Mutating a nanobody against a DUF3630 family protein

The starting design was a nanobody (VHH) that sat against a DUF3630 family protein, with its framework and CDRs covering a helix and its CDR3 running along a neighboring strand. Every structure and outcome here reflects a prediction of the interface, and none comes from a lab measurement.

Target sequence: MSYDANFDQTRLDQLAEQYLADNQVEGEVFFLSDSDDNRLDHARWQFEETEHDSLKGSGFKMHLMELLDTLLVYRAEHGKPNASQGVVKVCGRDLAIEWLPRGKFEELRNA

Starting binder: EVQLVESGGGLVQPGRSLTLSCAASGFKDDEDDVGWYRQAPGKQRELVAAISTKDEEDIDSVRGRFTISRDNAKNSIYLQMNSLRPEDTALYYCARMGHSPRGDDWRMYWGQGTQVTVSS

Predicted complex (target, then binder):
């Protein structure tokens, strides 16, 4: 019903607490909804090989992908701008999300 | 082309059981993660159960009443739902997370959903 401005960050914090407490990883997850239904379509995990290895077997990747789908639908349902793509920045035990203008995904992914 | 088609939903009485099926086509890799999700009216989508061959985590959000299984020979994913309750009423989706063969790109594949209604 009403928009909760803390919806995204509250859930990202919970995910980080559950899955990143013992890890010191850095990287970026670019994500995109490329369809009219605002469902998560595509993500690119831009991490060093050793960072991928640190996350292996933890469940973090699957849970983040599920969460991103939820965040996309929520943002679109509340009519917020930039509701089709973004990036999650992983810095140690911190997760931060930035929603991106349409078309920005390819620019940031390739940079 | 990858497709996921759910079936098996319907109206059931509380306390009964129901098996949902998800027919997958176009999949060649049995190492993909698979899951079942649900969304009730006015609520956020939630993970119900998942299988990961690469992640060793057991994901069960409904206290063991729901069991996910995979039959790779039939390219099918199942959700066995026991002891159903009215609060299990929701649209149930199957999902699969695939990798590009050539990179670290991830693609999500979602079914359209099958409705489960638990009411007397």
């Amino acid at each position: 019903m009403s928009y909760d401005a803390n919806f995204d960050q509250t859930r990202l914090d919970q995910l980080a607490e559950q899955y990143l407490a013992d890890n010191q990883v850095e990287g970026e997850v670019f994500f995109l909804s490329d369809s009219d239904d605002n469902r998560l379509d595509h993500a690119r995990w831009q991490f060093e090989e050793t960072e991928h290895d640190s996350l292996k077997g933890s469940g973090f990747k699957m849970h983040l992908m599920e969460l991103l789908d939820t965040l996309l639908v929520y943002r679109a349902e509340h009519g917020k701008p930039n509701a089709s793509q973004g990036v999650v920045k992983v810095c140690g035990r911190d997760l931060a999300i930035e929603w991106l203008p349409r078309g920005k995904f390819e620019e940031l992914r390739n940079a | 082309e990858v497709q996921l088609v759910e079936s098996g939903g319907g109206l059931v009485q509380p306390g009964r059981s129901l098996t949902l099926s998800c027919a997958a086509s176009g999949f060649k890799d049995d190492e993909d993660d698979v899951g079942w999700y649900r969304q009730a009216p006015g609520k956020q989508r939630e993970l119900v159960a998942a299988i990961s061959t690469k992640d060793e985590e057991d994901i069960d959000s409904v206290r063991g009443r729901f069991t996910i299984s995979r039959d790779n020979a039939k390219n099918s994913i199942y959700l066995q739902m026991n002891s159903l309750r009215p609060e299990d009423t929701a649209l149930y989706y199957c999902a699969r997370m695939g990798h590009s063969p050539r990179g670290d790109d991830w693609r999500m594949y979602w079914g359209q959903g099958t409705q489960v209604t638990v009411s007397s």

Numbering is sequential along each chain, with no antibody scheme applied. Binder D33, A50, I59 and M97 gathered around target M62, while binder M97 and M108 lay against target M65. From the binder framework, Y37 rested on target E66, L47 rested on target H63, and R45 formed a salt bridge with target D69. In CDR3, W106 and M108 made backbone hydrogen bonds to target A43 and D41, respectively.

The first mutant combined A to L at position 50 with D to I at position 105, and it weakened predicted affinity. Binder A50 in CDR2 had touched target M62, while D105 in CDR3 had only grazed target A43, R44 and R109. The mutant could not be placed reliably. Leucine may have crowded the methionine, or isoleucine may have suited the arginines poorly, but neither mutation was tested alone.

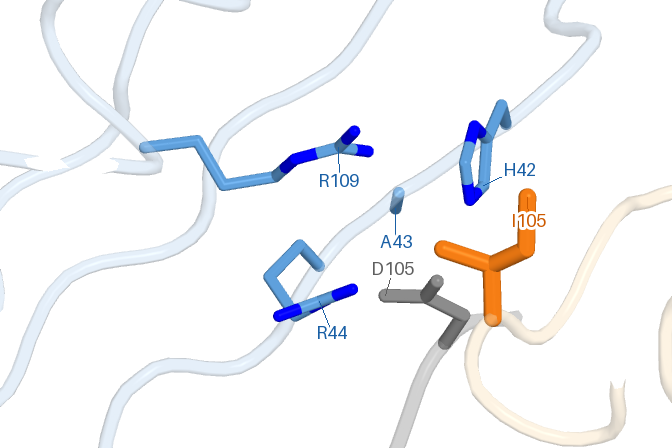
D to I at position 105, overlaid on the earlier pose, with the old side chain gray, the new one orange, and target H42, A43, R44 and R109 blue. The close-ups each come from a single predicted structure, whose polar contacts are dashed; the description keeps to bonds found in a majority of the models.

In silico, E to Y at position 57 together with D to E at position 105 lowered affinity. Binder E57 in CDR2 had no consistent partner, and D105 sat at the fringe of target R44 and R109. With no dependable structure for the mutant, the contacts did not explain the loss.

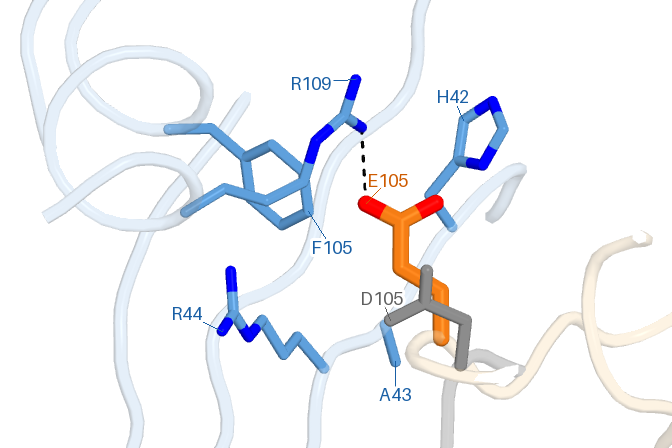
D to E at position 105, near target H42, R44, F105 and R109.

With D to F at position 104, the binder's predicted hold loosened. This CDR3 aspartate had lightly brushed target A43, R44, W45 and H52, and the mutant found no clear pose. A large ring may have been a poor trade for a negative charge near target R44.

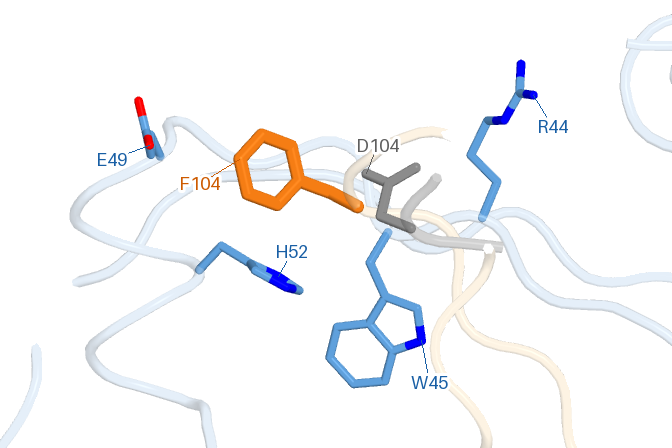
D to F at position 104, beside target R44, W45, E49 and H52.

With D to L at position 104 in place, computed binding was weaker than for the starting design, and the pose was again uncertain. Both an aromatic and an aliphatic replacement had now lost ground, suggesting that charge or polarity mattered here even with little direct contact.

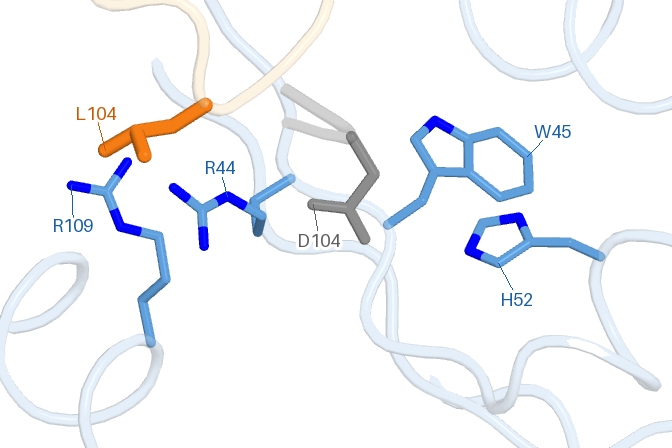
D to L at position 104, overlaid on the earlier pose near target R44, W45, H52 and R109.

The next mutation was D to N at position 33, and predicted binding improved. This CDR1 residue lay against target M62 both before and after. Asparagine keeps roughly the same shape without the charge, which probably made it easier to bury beside a methionine. Elsewhere, binder Y37 gained a hydrogen bond to target H63, and binder R107 gained one to the backbone of target D41. Against that, binder R102 came close to the like-charged target R109, binder M108 lost its contacts with target L40 and D41, and binder W110 left target R39. This mutant became the working design.

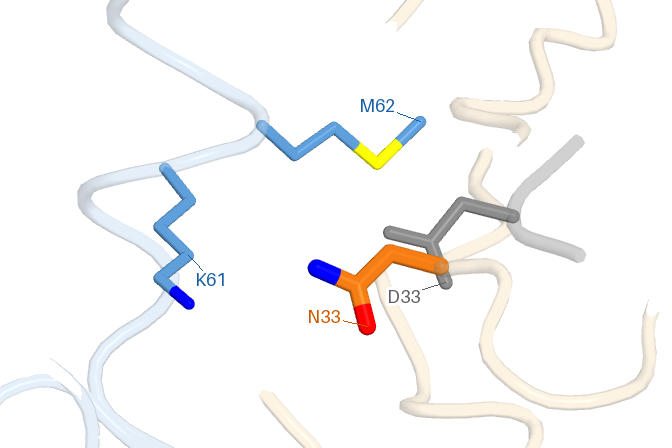
D to N at position 33, next to target K61 and M62.

As for M to Y at position 97, it sharply weakened predicted affinity. The CDR3 methionine had nestled against target K61 and M65, and the tyrosine mutant had no trustworthy pose. A rigid ring probably could not fit where a flexible chain had.

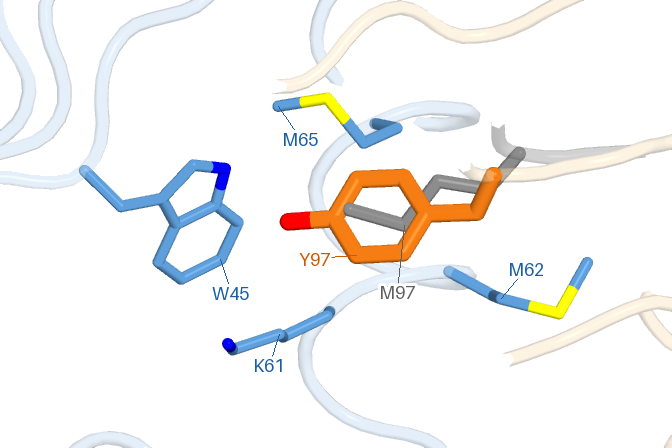
M to Y at position 97, among target W45, K61, M62 and M65.

In silico, E to D at position 57 lowered affinity greatly. Binder E57 had only skimmed target G57, and the mutant could not be positioned with confidence. Since the charge was unchanged, reach may have mattered, though so faint a contact did not account for so large a drop.

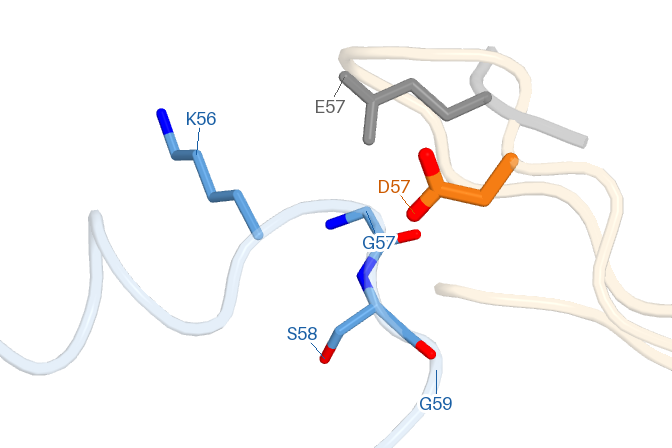
E to D at position 57, overlaid on the earlier pose beside target K56, G57, S58 and G59.

With R to L at position 102 and D to S at position 105, the modelled hold loosened considerably. In the working design, binder D105 now touched target H42 and formed salt bridges with target R44 and R109, while binder R102 sat near those same positive charges. The mutant had no settled pose. Losing the salt bridges may have outweighed any relief from repulsion, although the two mutations could not be separated.

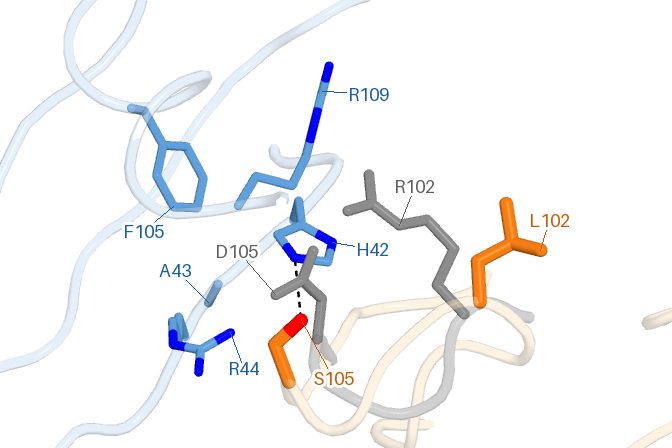
R to L at position 102 and D to S at position 105, near target H42, R44 and R109.

With E to Y at position 57 in place by itself, predicted binding was far weaker than for the working design. The glutamate's slight contact with target G57 offered little explanation, and no reliable complex emerged. Neither a shorter acid nor a neutral ring had been able to stand in for it.

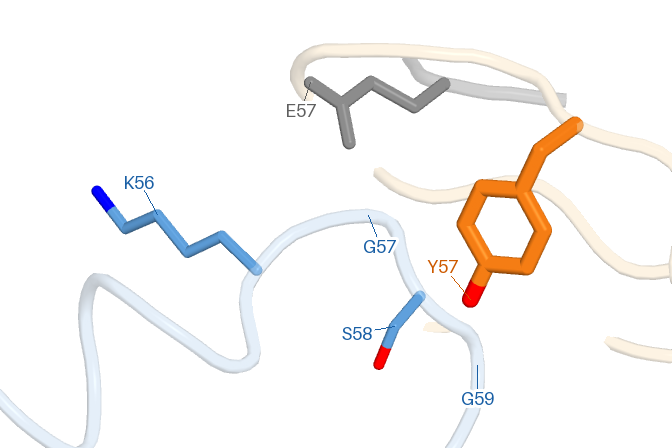
E to Y at position 57, overlaid on the earlier pose along target K56 through G59.

Two CDR3 mutations came next, D to E at position 105 and R to K at position 107, and computed binding improved. Binder E105 kept the salt bridges to target R44 and R109, and it leaned on target R44 and F105 where aspartate had touched H42. Binder K107 gave up arginine's hydrogen bond to the target D41 backbone and only grazed that area. Binder S52 also gained a hydrogen bond to the backbone of target G57, and binder R102 settled against target R109. The longer acid may have fitted the arginine pair better, but the credit belonged to the two mutations jointly. Both were carried forward.

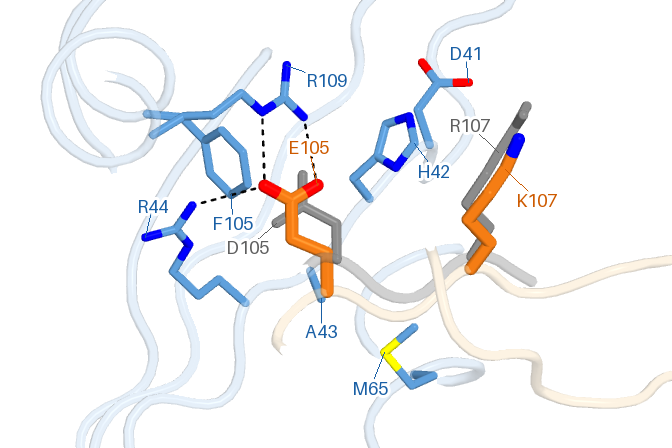
D to E at position 105 and R to K at position 107, with target D41, H42, R44, F105 and R109.

M to I at position 108 greatly weakened predicted affinity. This CDR3 methionine had lain across target M62 and E66, whereas isoleucine reached only target M65. Branching next to the backbone may have kept it from spreading over the helix.

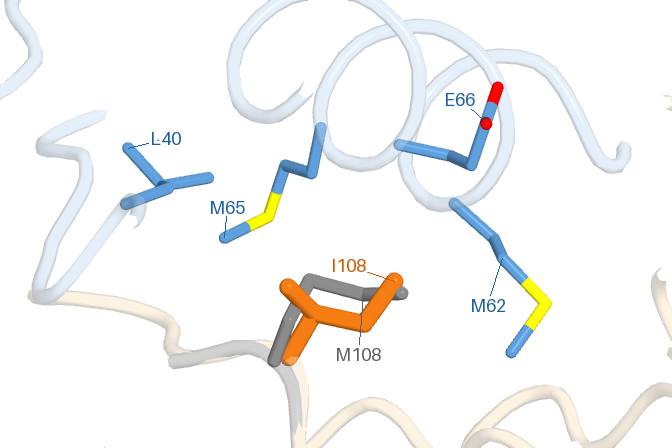
M to I at position 108, facing target L40, M62, M65 and E66.

In silico, M to Y at position 97 lowered affinity steeply on this working design too. Binder M97 had been touching target K61, M62 and M65, and tyrosine left the placement unresolved, again consistent with limited room.

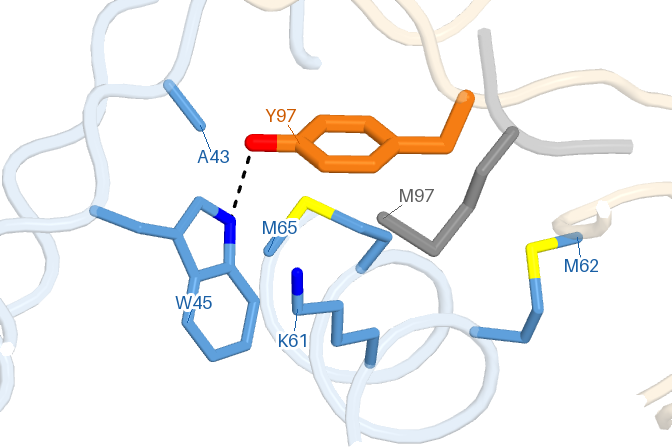
M to Y at position 97, with target A43, W45, K61, M62 and M65.

With S to D at position 52, the predicted hold became much looser. The CDR2 serine had hydrogen bonded to the backbone of target G57, and the mutant gave no convincing pose. A serine hydroxyl can donate a hydrogen bond and a charged aspartate side chain cannot, so the swap may have broken that link while pressing a charge against the backbone.

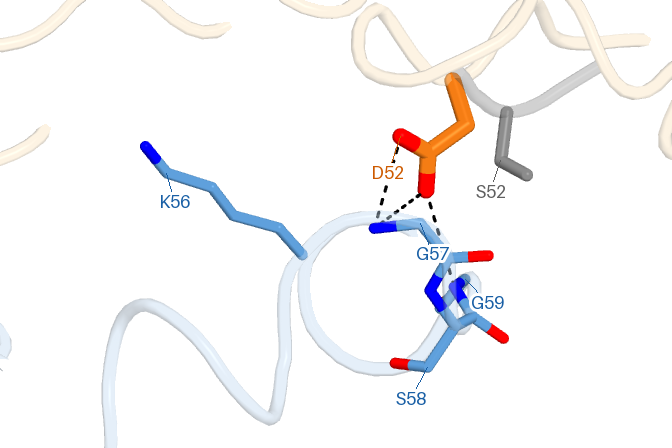
S to D at position 52, beside target K56, G57, S58 and G59.

With M to L at position 108 in place, modelled binding was stronger than for the working design. Leucine retained the contacts with target M62 and E66 and added M65. Isoleucine is the same size and similarly hydrophobic, so the difference probably came from shape, with leucine branching one carbon farther out. L108 joined the working design.

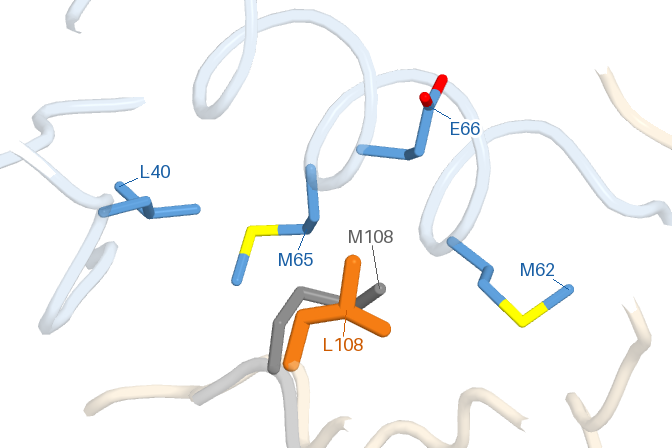
M to L at position 108, facing target L40, M62, M65 and E66.

M to Y at position 97 was then made on that background, and the outcome was a large decline in predicted binding. Methionine had still been touching target K61, M62 and M65, and the tyrosine mutant again lacked a credible pose. Leucine at binder position 108 had apparently made no room for the ring.

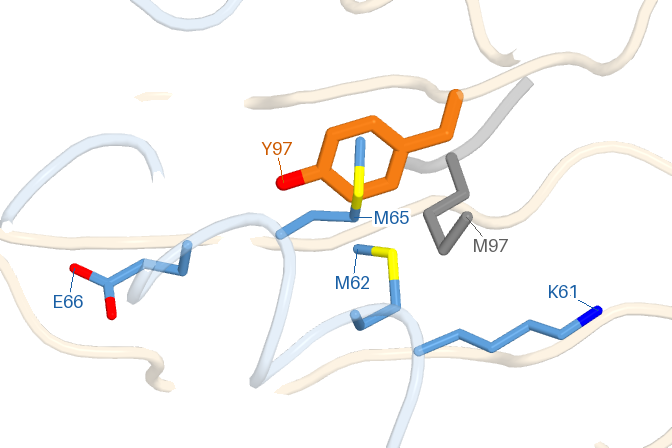
M to Y at position 97, near target K61, M62, M65 and E66.

E to H at position 57, paired with R to Q at position 102, weakened predicted affinity severely. By this stage binder E57 was hydrogen bonding to target Y19 and H63, while histidine merely rested on Y19. Binder Q102 escaped the repulsion from target R44 and R109 but also lost arginine's packing against R109. A new hydrogen bond from binder K54 to the target K56 backbone did not compensate. Earlier results at position 57 made the lost glutamate a plausible cause, though position 102 could have contributed.

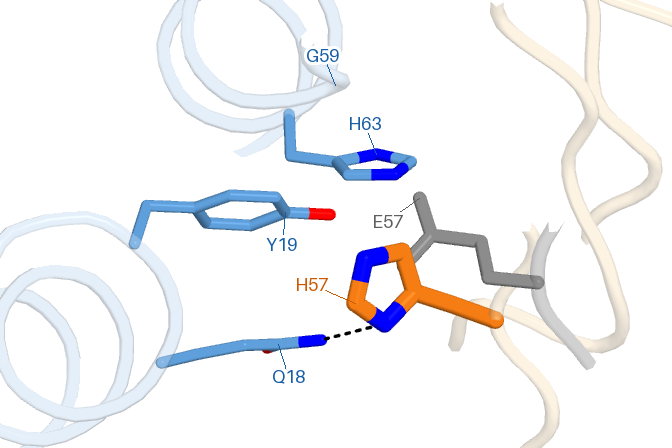
E to H at position 57, near target Q18, Y19, G59 and H63.

The best design overall carried D to N at position 33, D to E at position 105, R to K at position 107 and M to L at position 108. Its predicted binding was far better than that of the start, and its interface was modelled with confidence.

Final binder: EVQLVESGGGLVQPGRSLTLSCAASGFKDDEDNVGWYRQAPGKQRELVAAISTKDEEDIDSVRGRFTISRDNAKNSIYLQMNSLRPEDTALYYCARMGHSPRGDEWKLYWGQGTQVTVSS

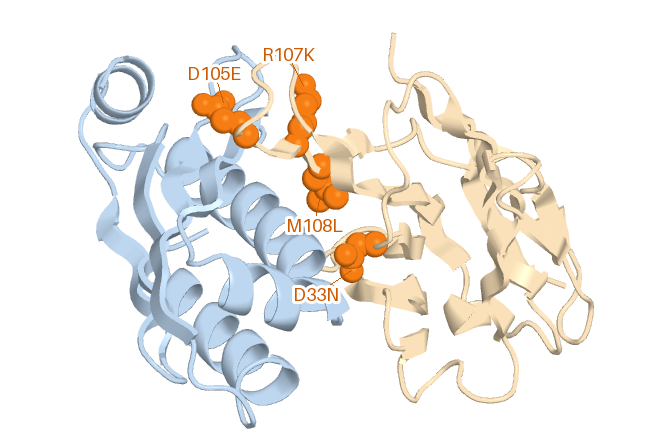
The whole final complex, with the target pale blue, the binder pale orange and the side chains that differ from the start as orange spheres.

Taken together, the predictions favored uncharged, well-fitting side chains around target M62 and M65: asparagine at binder position 33, methionine at 97 and leucine at 108. Facing target R44 and R109, they favored acids at binder positions 104 and 105, with E105 arriving alongside K107. In CDR2, they favored a small hydroxyl at 52 for the target G57 backbone and a full-length glutamate at 57 for target Y19 and H63. Binder Y37, R45, L47 and W110 along the helix, and W106 on the strand, also carried the interface, although none was varied.

The single mutations that the predictions argued against were tyrosine at binder position 97, isoleucine at 108, hydrophobic residues at 104, aspartate at 52, and either aspartate or tyrosine at 57.